# A nanobody against a bacterial ABM domain-containing protein

The starting design is a nanobody that sets all three CDR loops against strands and neighboring helices of its target, a bacterial ABM domain-containing protein.

Target: MAEITEIFVLKMKDPARADAIRERAREDFTQLEGVTSWKTYVTTNPDRPTLFAEIYTFPNHETAKKVTPQFGERELTKAFVDEIEEFVVGQYFTEYVSTERR

Starting nanobody: QVQLQESGGGLVQPGGSLRLSCAASGFTDDYYRMSWVRQAPGEGREWVSDIIWFLGLTFYADSVKGRFTIARDNVKNTLYLLMDSLKSDDTAVYYCARGDISTIRKLSGYDHWGQGTQVTVSS

Co-folded model of the target and the binder:
């Protein structure tokens, strides 16, 4: 089974408030069995100061689908969801292997 | 082919409860919002509630918050709306709809609709 990367592109209501909550939520969520990592990126586009990418990894799709719903149920991650103004993108991804190499 | 089919509507008294169901079929992924949208006689459509399917995250219009609960059953691929403390203002045709997660809390962005089920709250 291939590693799964979950990618959200989110517009945050208040980036500074979101950041404080996220750090506590990150500690909580990444301790769950099956959550490999959670990394956060902000856009370099100056016209979009509230646009972030939240990237989660899981060992496989079955695990990702099992664990992801807890994000909306756990106190700290639910608090982080409340800081989200808009979901721009939300998908599970796996590594693309080019057909041009073989 | 994506298909949505609502059921569970009916006549209830004020203060009563009702459970709507929306059977979904033909979906090839779970990266979508599912919504309840209602339309009262002679009125425009009103967004009621959302769920982001793969996350289980729920959102509600202020007019129904605390009274309605949106839920899902992943095994049956069925969306529910549990309605409590019903009022005459809740009288409407209720539709389930599928849309893009980018349109959460908005009346826009729907690509598939059910046929609707009538809810009538009358004394």
């Amino acid at each position: 089974m291939a590693e799964i990367t979950e990618i959200f592109v989110l517009k945050m209501k208040d980036p500074a408030r979101a950041d404080a909550i996220r750090e506590r939520a990150r500690e909580d969520f990444t301790q769950l069995e099956g959550v490999t990592s959670w990394k956060t990126y902000v856009t370099t586009n100056p016209d979009r100061p509230t646009l972030f990418a939240e990237i989660y990894t899981f060992p496989n799709h079955e695990t990702a689908k099992k664990v992801t719903p807890q994000f909306g149920e756990r106190e700290l991650t639910k608090a982080f969801v409340d800081e989200i103004e808009e979901f721009v993108v939300g998908q599970y991804f796996t590594e693309y292997v080019s057909t041009e190499r073989r | 082919q994506v298909q949505l089919q609502e059921s569970g509507g009916g006549l209830v008294q004020p203060g009563g409860s009702l459970r709507l169901s929306c059977a979904a079929s033909g979906f090839t992924d779970d990266y979508y919002r599912m919504s309840w949208v209602r339309q009262a006689p002679g009125e425009g459509r009103e967004w009621v509630s959302d769920i982001i399917w793969f996350l289980g995250l729920t959102f509600y219009a202020d007019s129904v918050k605390g009274r309605f609960t949106i839920a899902r059953d992943n095994v049956k691929n069925t969306l529910y709306l549990l309605m409590d403390s019903l009022k005459s203002d809740d009288t409407a045709v209720y539709y389930c709809a599928r849309g893009d997660i980018s349109t959460i809390r908005k009346l826009s962005g729907y690509d598939h609709w059910g046929q609707g089920t009538q809810v009538t709250v009358s004394s």

Numbering runs sequentially along each chain, without an antibody scheme. In CDR1, Tyr31 rests on target Gln91 and Tyr92, while Asp30 pairs with target Lys65. CDR2 puts Phe54 and Leu55 against target Phe8, and Ile52, Leu57 and Phe59 around target Phe87. CDR3 follows the target strand from Glu85 to Gly90. All structures, and the effect of every edit, come from prediction rather than experiment.

## Around target Phe8 and Phe87

The first mutant, Tyr31Lys + Ile101Val, replaces the ring on target Gln91 and Tyr92 and shortens the side chain on target Phe87 and Gly90. Predicted binding is essentially unchanged, so the start remains the current lead. In a shifted pose, Lys31 forms a salt bridge with target Glu6, perhaps offsetting Val101's loss of target Gly90.

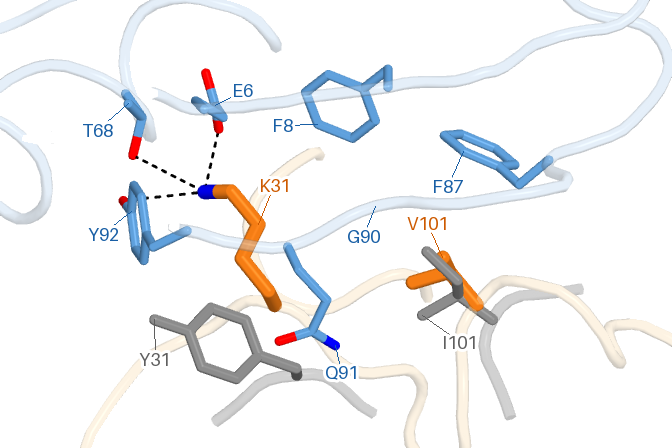
Tyr31Lys + Ile101Val near target Glu6, Phe87 and Tyr92, with old side chains gray, new ones orange and target residues blue. The close-ups each come from a single predicted structure, whose polar contacts are dashed; a bond that most other predictions lack is treated as absent in the text.

Ile101Phe + Arg105Thr changes the same isoleucine and an arginine that hydrogen-bonds to the backbone of target Glu85. The modelled interface deteriorates. No reliable pose emerges, so crowding by the larger ring is only a guess.

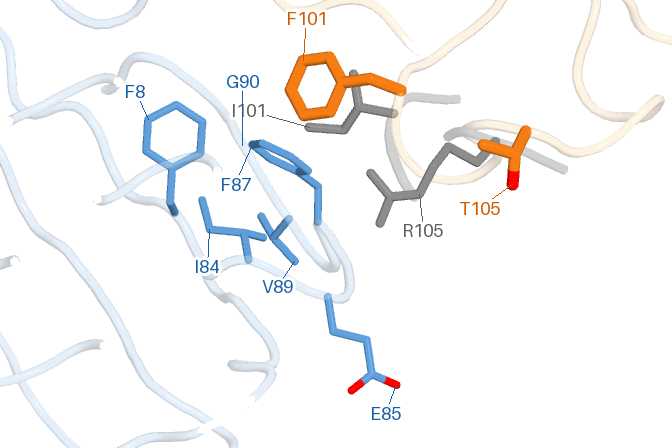
Ile101Phe + Arg105Thr beside target Glu85, Phe87 and Gly90.

Leu55Gly + Ser102Gln alters residues lying on target Phe8 and Thr68, and on target Val88, respectively. Predicted binding is reduced, and the nanobody's placement is uncertain. Losing leucine's nonpolar surface may contribute.

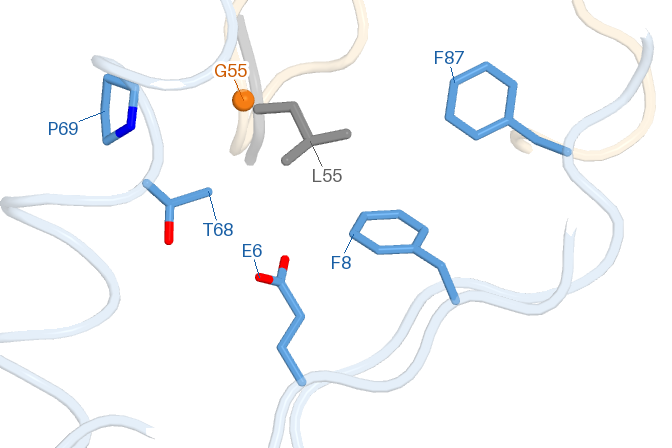
Leu55Gly near target Phe8, Thr68 and Phe87.

Leu55Arg + Ile101Asn puts polar groups where aliphatic side chains meet target Phe8, Thr68, Phe87 and Gly90. By the model, this mutant is less likely to bind. There is no dependable pose, but the target's rings would probably compensate poorly for stripping water from these groups.

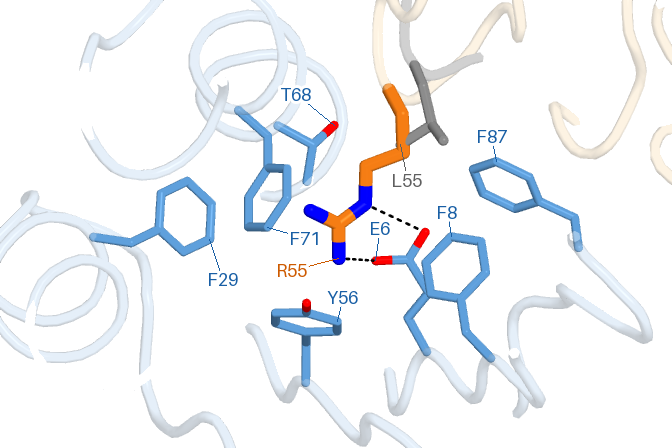
Leu55Arg among target Phe8, Phe71 and Phe87.

Tyr31Trp + Phe54Asn enlarges the ring on target Gln91 and Tyr92 and removes the one on target Phe8, Thr68 and Tyr92. The modelled interface improves, making this the current lead. The pose shifts: Trp31 extends onto target Phe8, Thr68 and Gly90, Asn54 makes only glancing contact, and Leu55 moves to target Phe87. The indole seems to take over Phe54's role, though neither edit is tested alone.

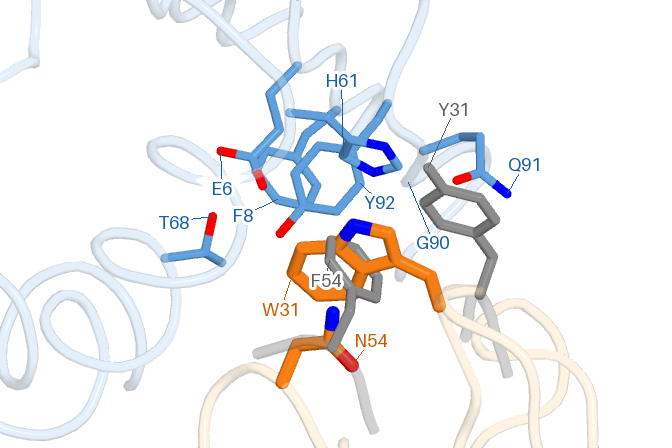
Tyr31Trp + Phe54Asn near target Phe8, Thr68, Gln91 and Tyr92.

Trp31Tyr + Ile101Asn exchanges that broadly packed indole and the isoleucine on target Phe87 and Gly90. Predicted binding falls sharply, leaving no trustworthy pose. Both mutants carrying Asn101 fare poorly, which suggests this position prefers a nonpolar side chain.

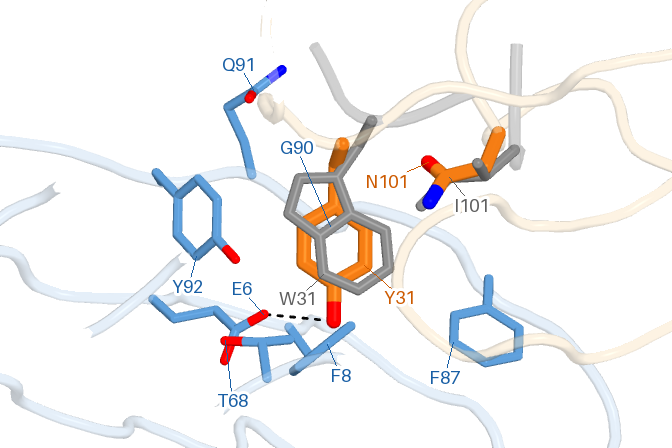
Trp31Tyr + Ile101Asn beside target Phe8, Phe87 and Gly90.

Leu55Gly + Ser102Asn removes the leucine now on target Phe87 and changes a serine grazing target Phe87 and Val88. The pair is computed to be unfavorable. Asn102 settles against target Val88, but positions 55 and 52 both lose target Phe87, which may outweigh the packing gained elsewhere.

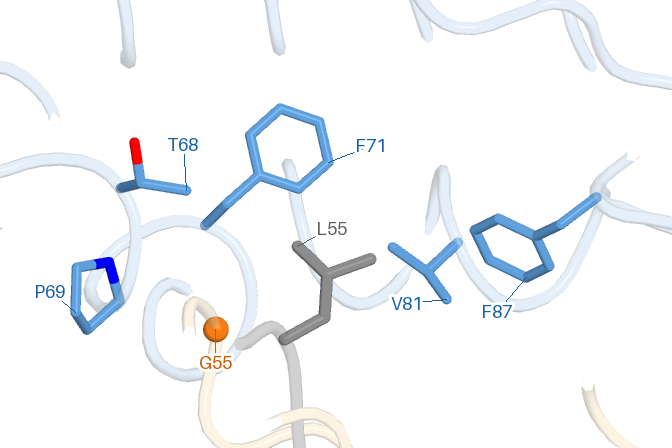
Leu55Gly near target Thr68, Pro69 and Phe87.

Leu57Ala + Thr58Ile trims a leucine on target Val81 and Phe87 and replaces a threonine with no persistent contact. Predicted binding is improved, and both edits join the current lead. Ala57 only brushes the target and Ile58 stays clear, but Trp31 gains a hydrogen bond to target Gln91 and Leu55 regains target Phe8. Less bulk at 57 may let the loops seat better.

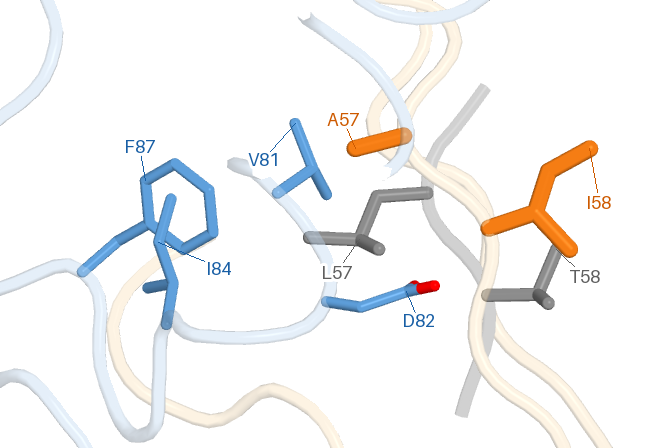
Leu57Ala + Thr58Ile beside target Val81 and Phe87.

## Along the Glu85 to Tyr92 strand

Ser102Tyr + Arg105Tyr replaces a serine skimming target Glu86 to Val88 and an arginine that bonds to the backbone of target Ile84 and Glu85, near target Lys13. The modelled interface holds level, and the lead stays. Tyr102 covers target Phe87 to Val89, while Tyr105 hydrogen-bonds to target Lys13. Added packing and relief of charge repulsion may balance the lost backbone bonds.

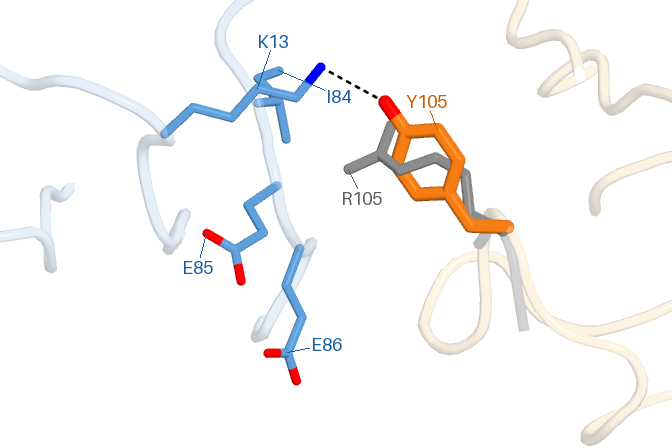
Arg105Tyr near target Lys13, Ile84 and Glu85.

Trp31Tyr + Ile101Pro changes the indole spanning target Glu6, Phe8 and Gly90 to Tyr92, plus the isoleucine on target Phe87 and Gly90. This is computed to be strongly unfavorable. Tyr31 keeps the same packing partners while Pro101 hardly reaches the target, so proline is the likelier cause.

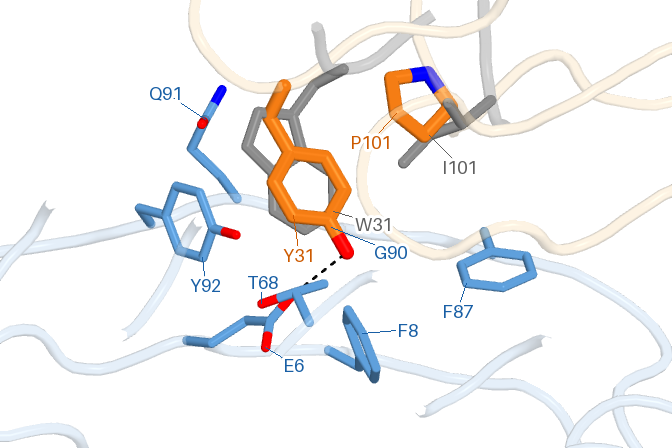
Trp31Tyr + Ile101Pro among target Glu6, Phe87, Gly90 and Gln91.

Phe59Asn + Ser102Gly removes a ring from target Val81 and Phe87, along with the serine's light contact on the strand. The modelled interface deteriorates markedly. Asn59 finds no stable partner, the pose shifts, and Leu55 loses target Phe8 and its backbone hydrogen bond with target Gly72. The ring may help position CDR2, although glycine could also loosen CDR3.

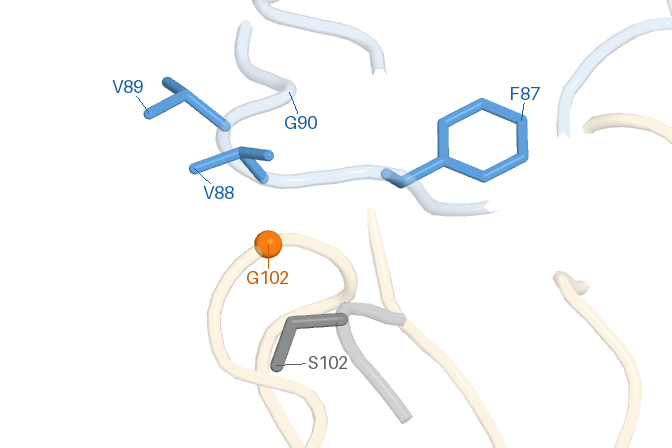
Ser102Gly beside target Phe87, Val88 and Val89.

## The rim of the interface

Asp29Lys + Asn54Val alters two peripheral residues, one grazing target Gln91 and the other target Thr68, Pro69 and Tyr92. Predicted binding is about the same, and neither edit is kept. Val54 leans on target Thr68 and Lys29 has no lasting contact, suggesting some latitude here.

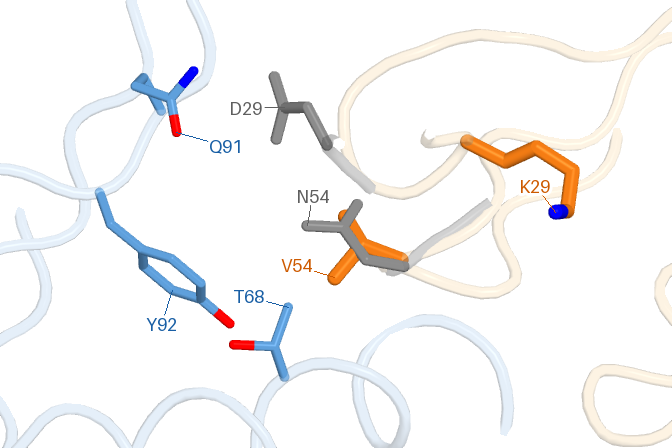
Asp29Lys + Asn54Val near target Thr68, Gln91 and Tyr92.

Phe59Arg + Arg105Lys replaces the ring on target Val81 and Phe87 and the arginine bonded to target Ile84 and Glu85. The model makes this mutant much less likely to bind. Neither new residue engages steadily, and binder Ile104 leaves target Phe87. Lost nonpolar packing may be responsible, and lysine keeps arginine's charge without reproducing its hydrogen bonds.

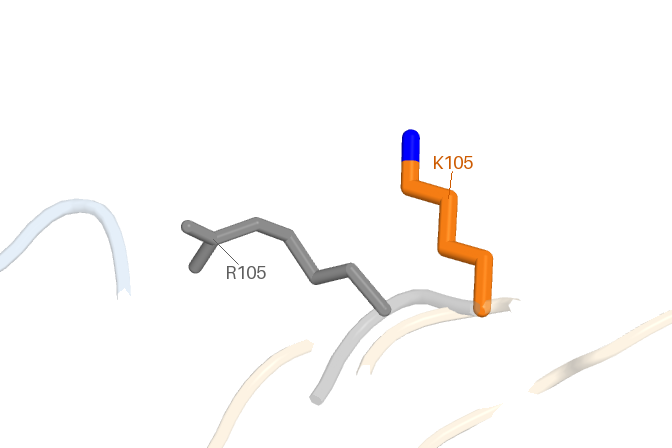
Arg105Lys, with the old binder overlaid on the new pose and no target residue near enough to draw.

Asp29Asn + Lys106Leu neutralizes residues just reaching target Gln91 and Glu86, respectively. Predicted binding is reduced. Neither replacement holds a contact, and such faint losses do not readily explain the result.

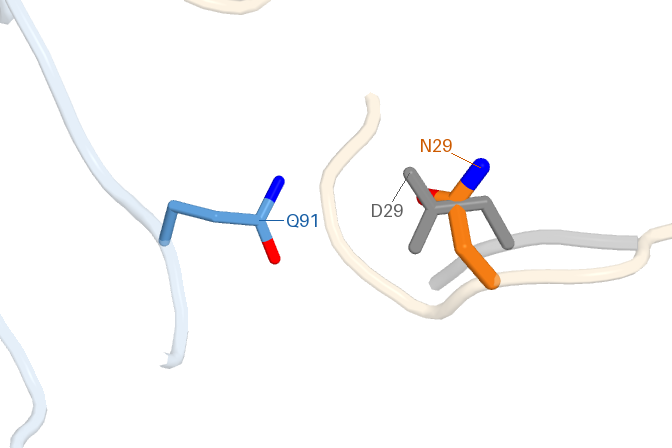
Asp29Asn beside target Gln91.

## The CDR2 turn and its neighbors

Trp31Phe + Leu55Pro changes the indole hydrogen-bonded to target Gln91 and a leucine that lies on target Phe8, Phe71 and Phe87 and bonds through its backbone to target Gly72. The combination is computed to be favorable and becomes the current lead. Phe31 keeps the indole's packing partners, Pro55 meets target Phe8, Val81 and Phe87, and Asn54 gains a hydrogen bond to target Glu6. Proline may stiffen the turn while staying nonpolar, but its contribution cannot be separated from Phe31's.

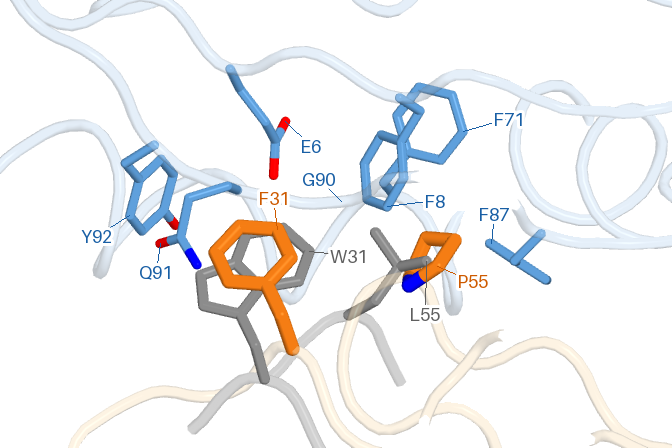
Trp31Phe + Leu55Pro among target Glu6, Phe8, Phe87 and Tyr92.

Gly56Lys + Arg105Ser adds a side chain where glycine skims target Val81 and removes the arginine's salt bridge and backbone hydrogen bond with target Glu85. Predicted binding drops steeply. Without a credible pose, strain in the turn and loss of the polar anchor both remain possible.

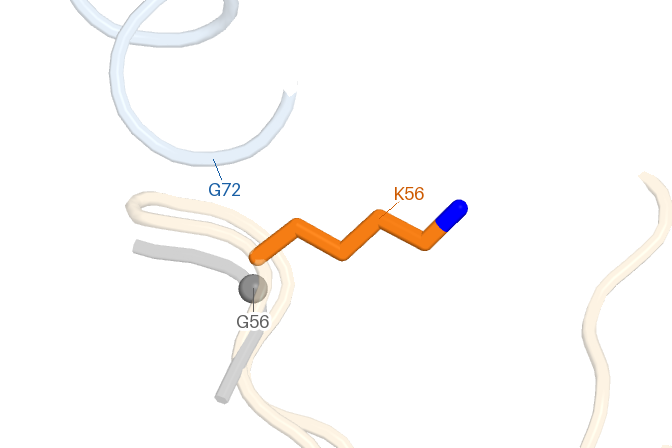
Gly56Lys beside target Gly72.

## The whole interface

The best design of the series carries Tyr31Phe + Phe54Asn + Leu55Pro + Leu57Ala + Thr58Ile. Its interface is confidently modelled, and predicted binding is far better than at the start.

Final nanobody: QVQLQESGGGLVQPGGSLRLSCAASGFTDDFYRMSWVRQAPGEGREWVSDIIWNPGAIFYADSVKGRFTIARDNVKNTLYLLMDSLKSDDTAVYYCARGDISTIRKLSGYDHWGQGTQVTVSS

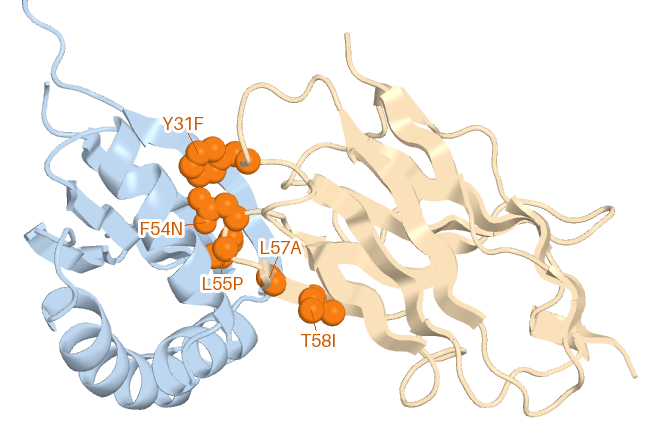
The final complex, with the target pale blue, the binder pale orange and side chains that differ from the start as orange spheres.

The predictions favor nonpolar cover for target Phe8 and Phe87, with polar contacts at the edges. On the binder, that means an aromatic ring at 31 reaching from target Phe8 to Tyr92, with Ile52, Pro55, a small Ala57 and an aliphatic Ile101 gathered around target Phe87. Asn54 bonds to target Glu6 and Arg105 to target Glu85, although Val54 and Tyr105 are each tolerated in a paired edit.

The predictions disfavor glycine or arginine at 55, and asparagine, proline or phenylalanine at 101. They also argue against polar replacements for Phe59, even though it is not among the final design's main contacts, and against lysine at 56 or serine, threonine or lysine at 105. Because every mutant carries two edits, each of these single-position preferences remains an inference.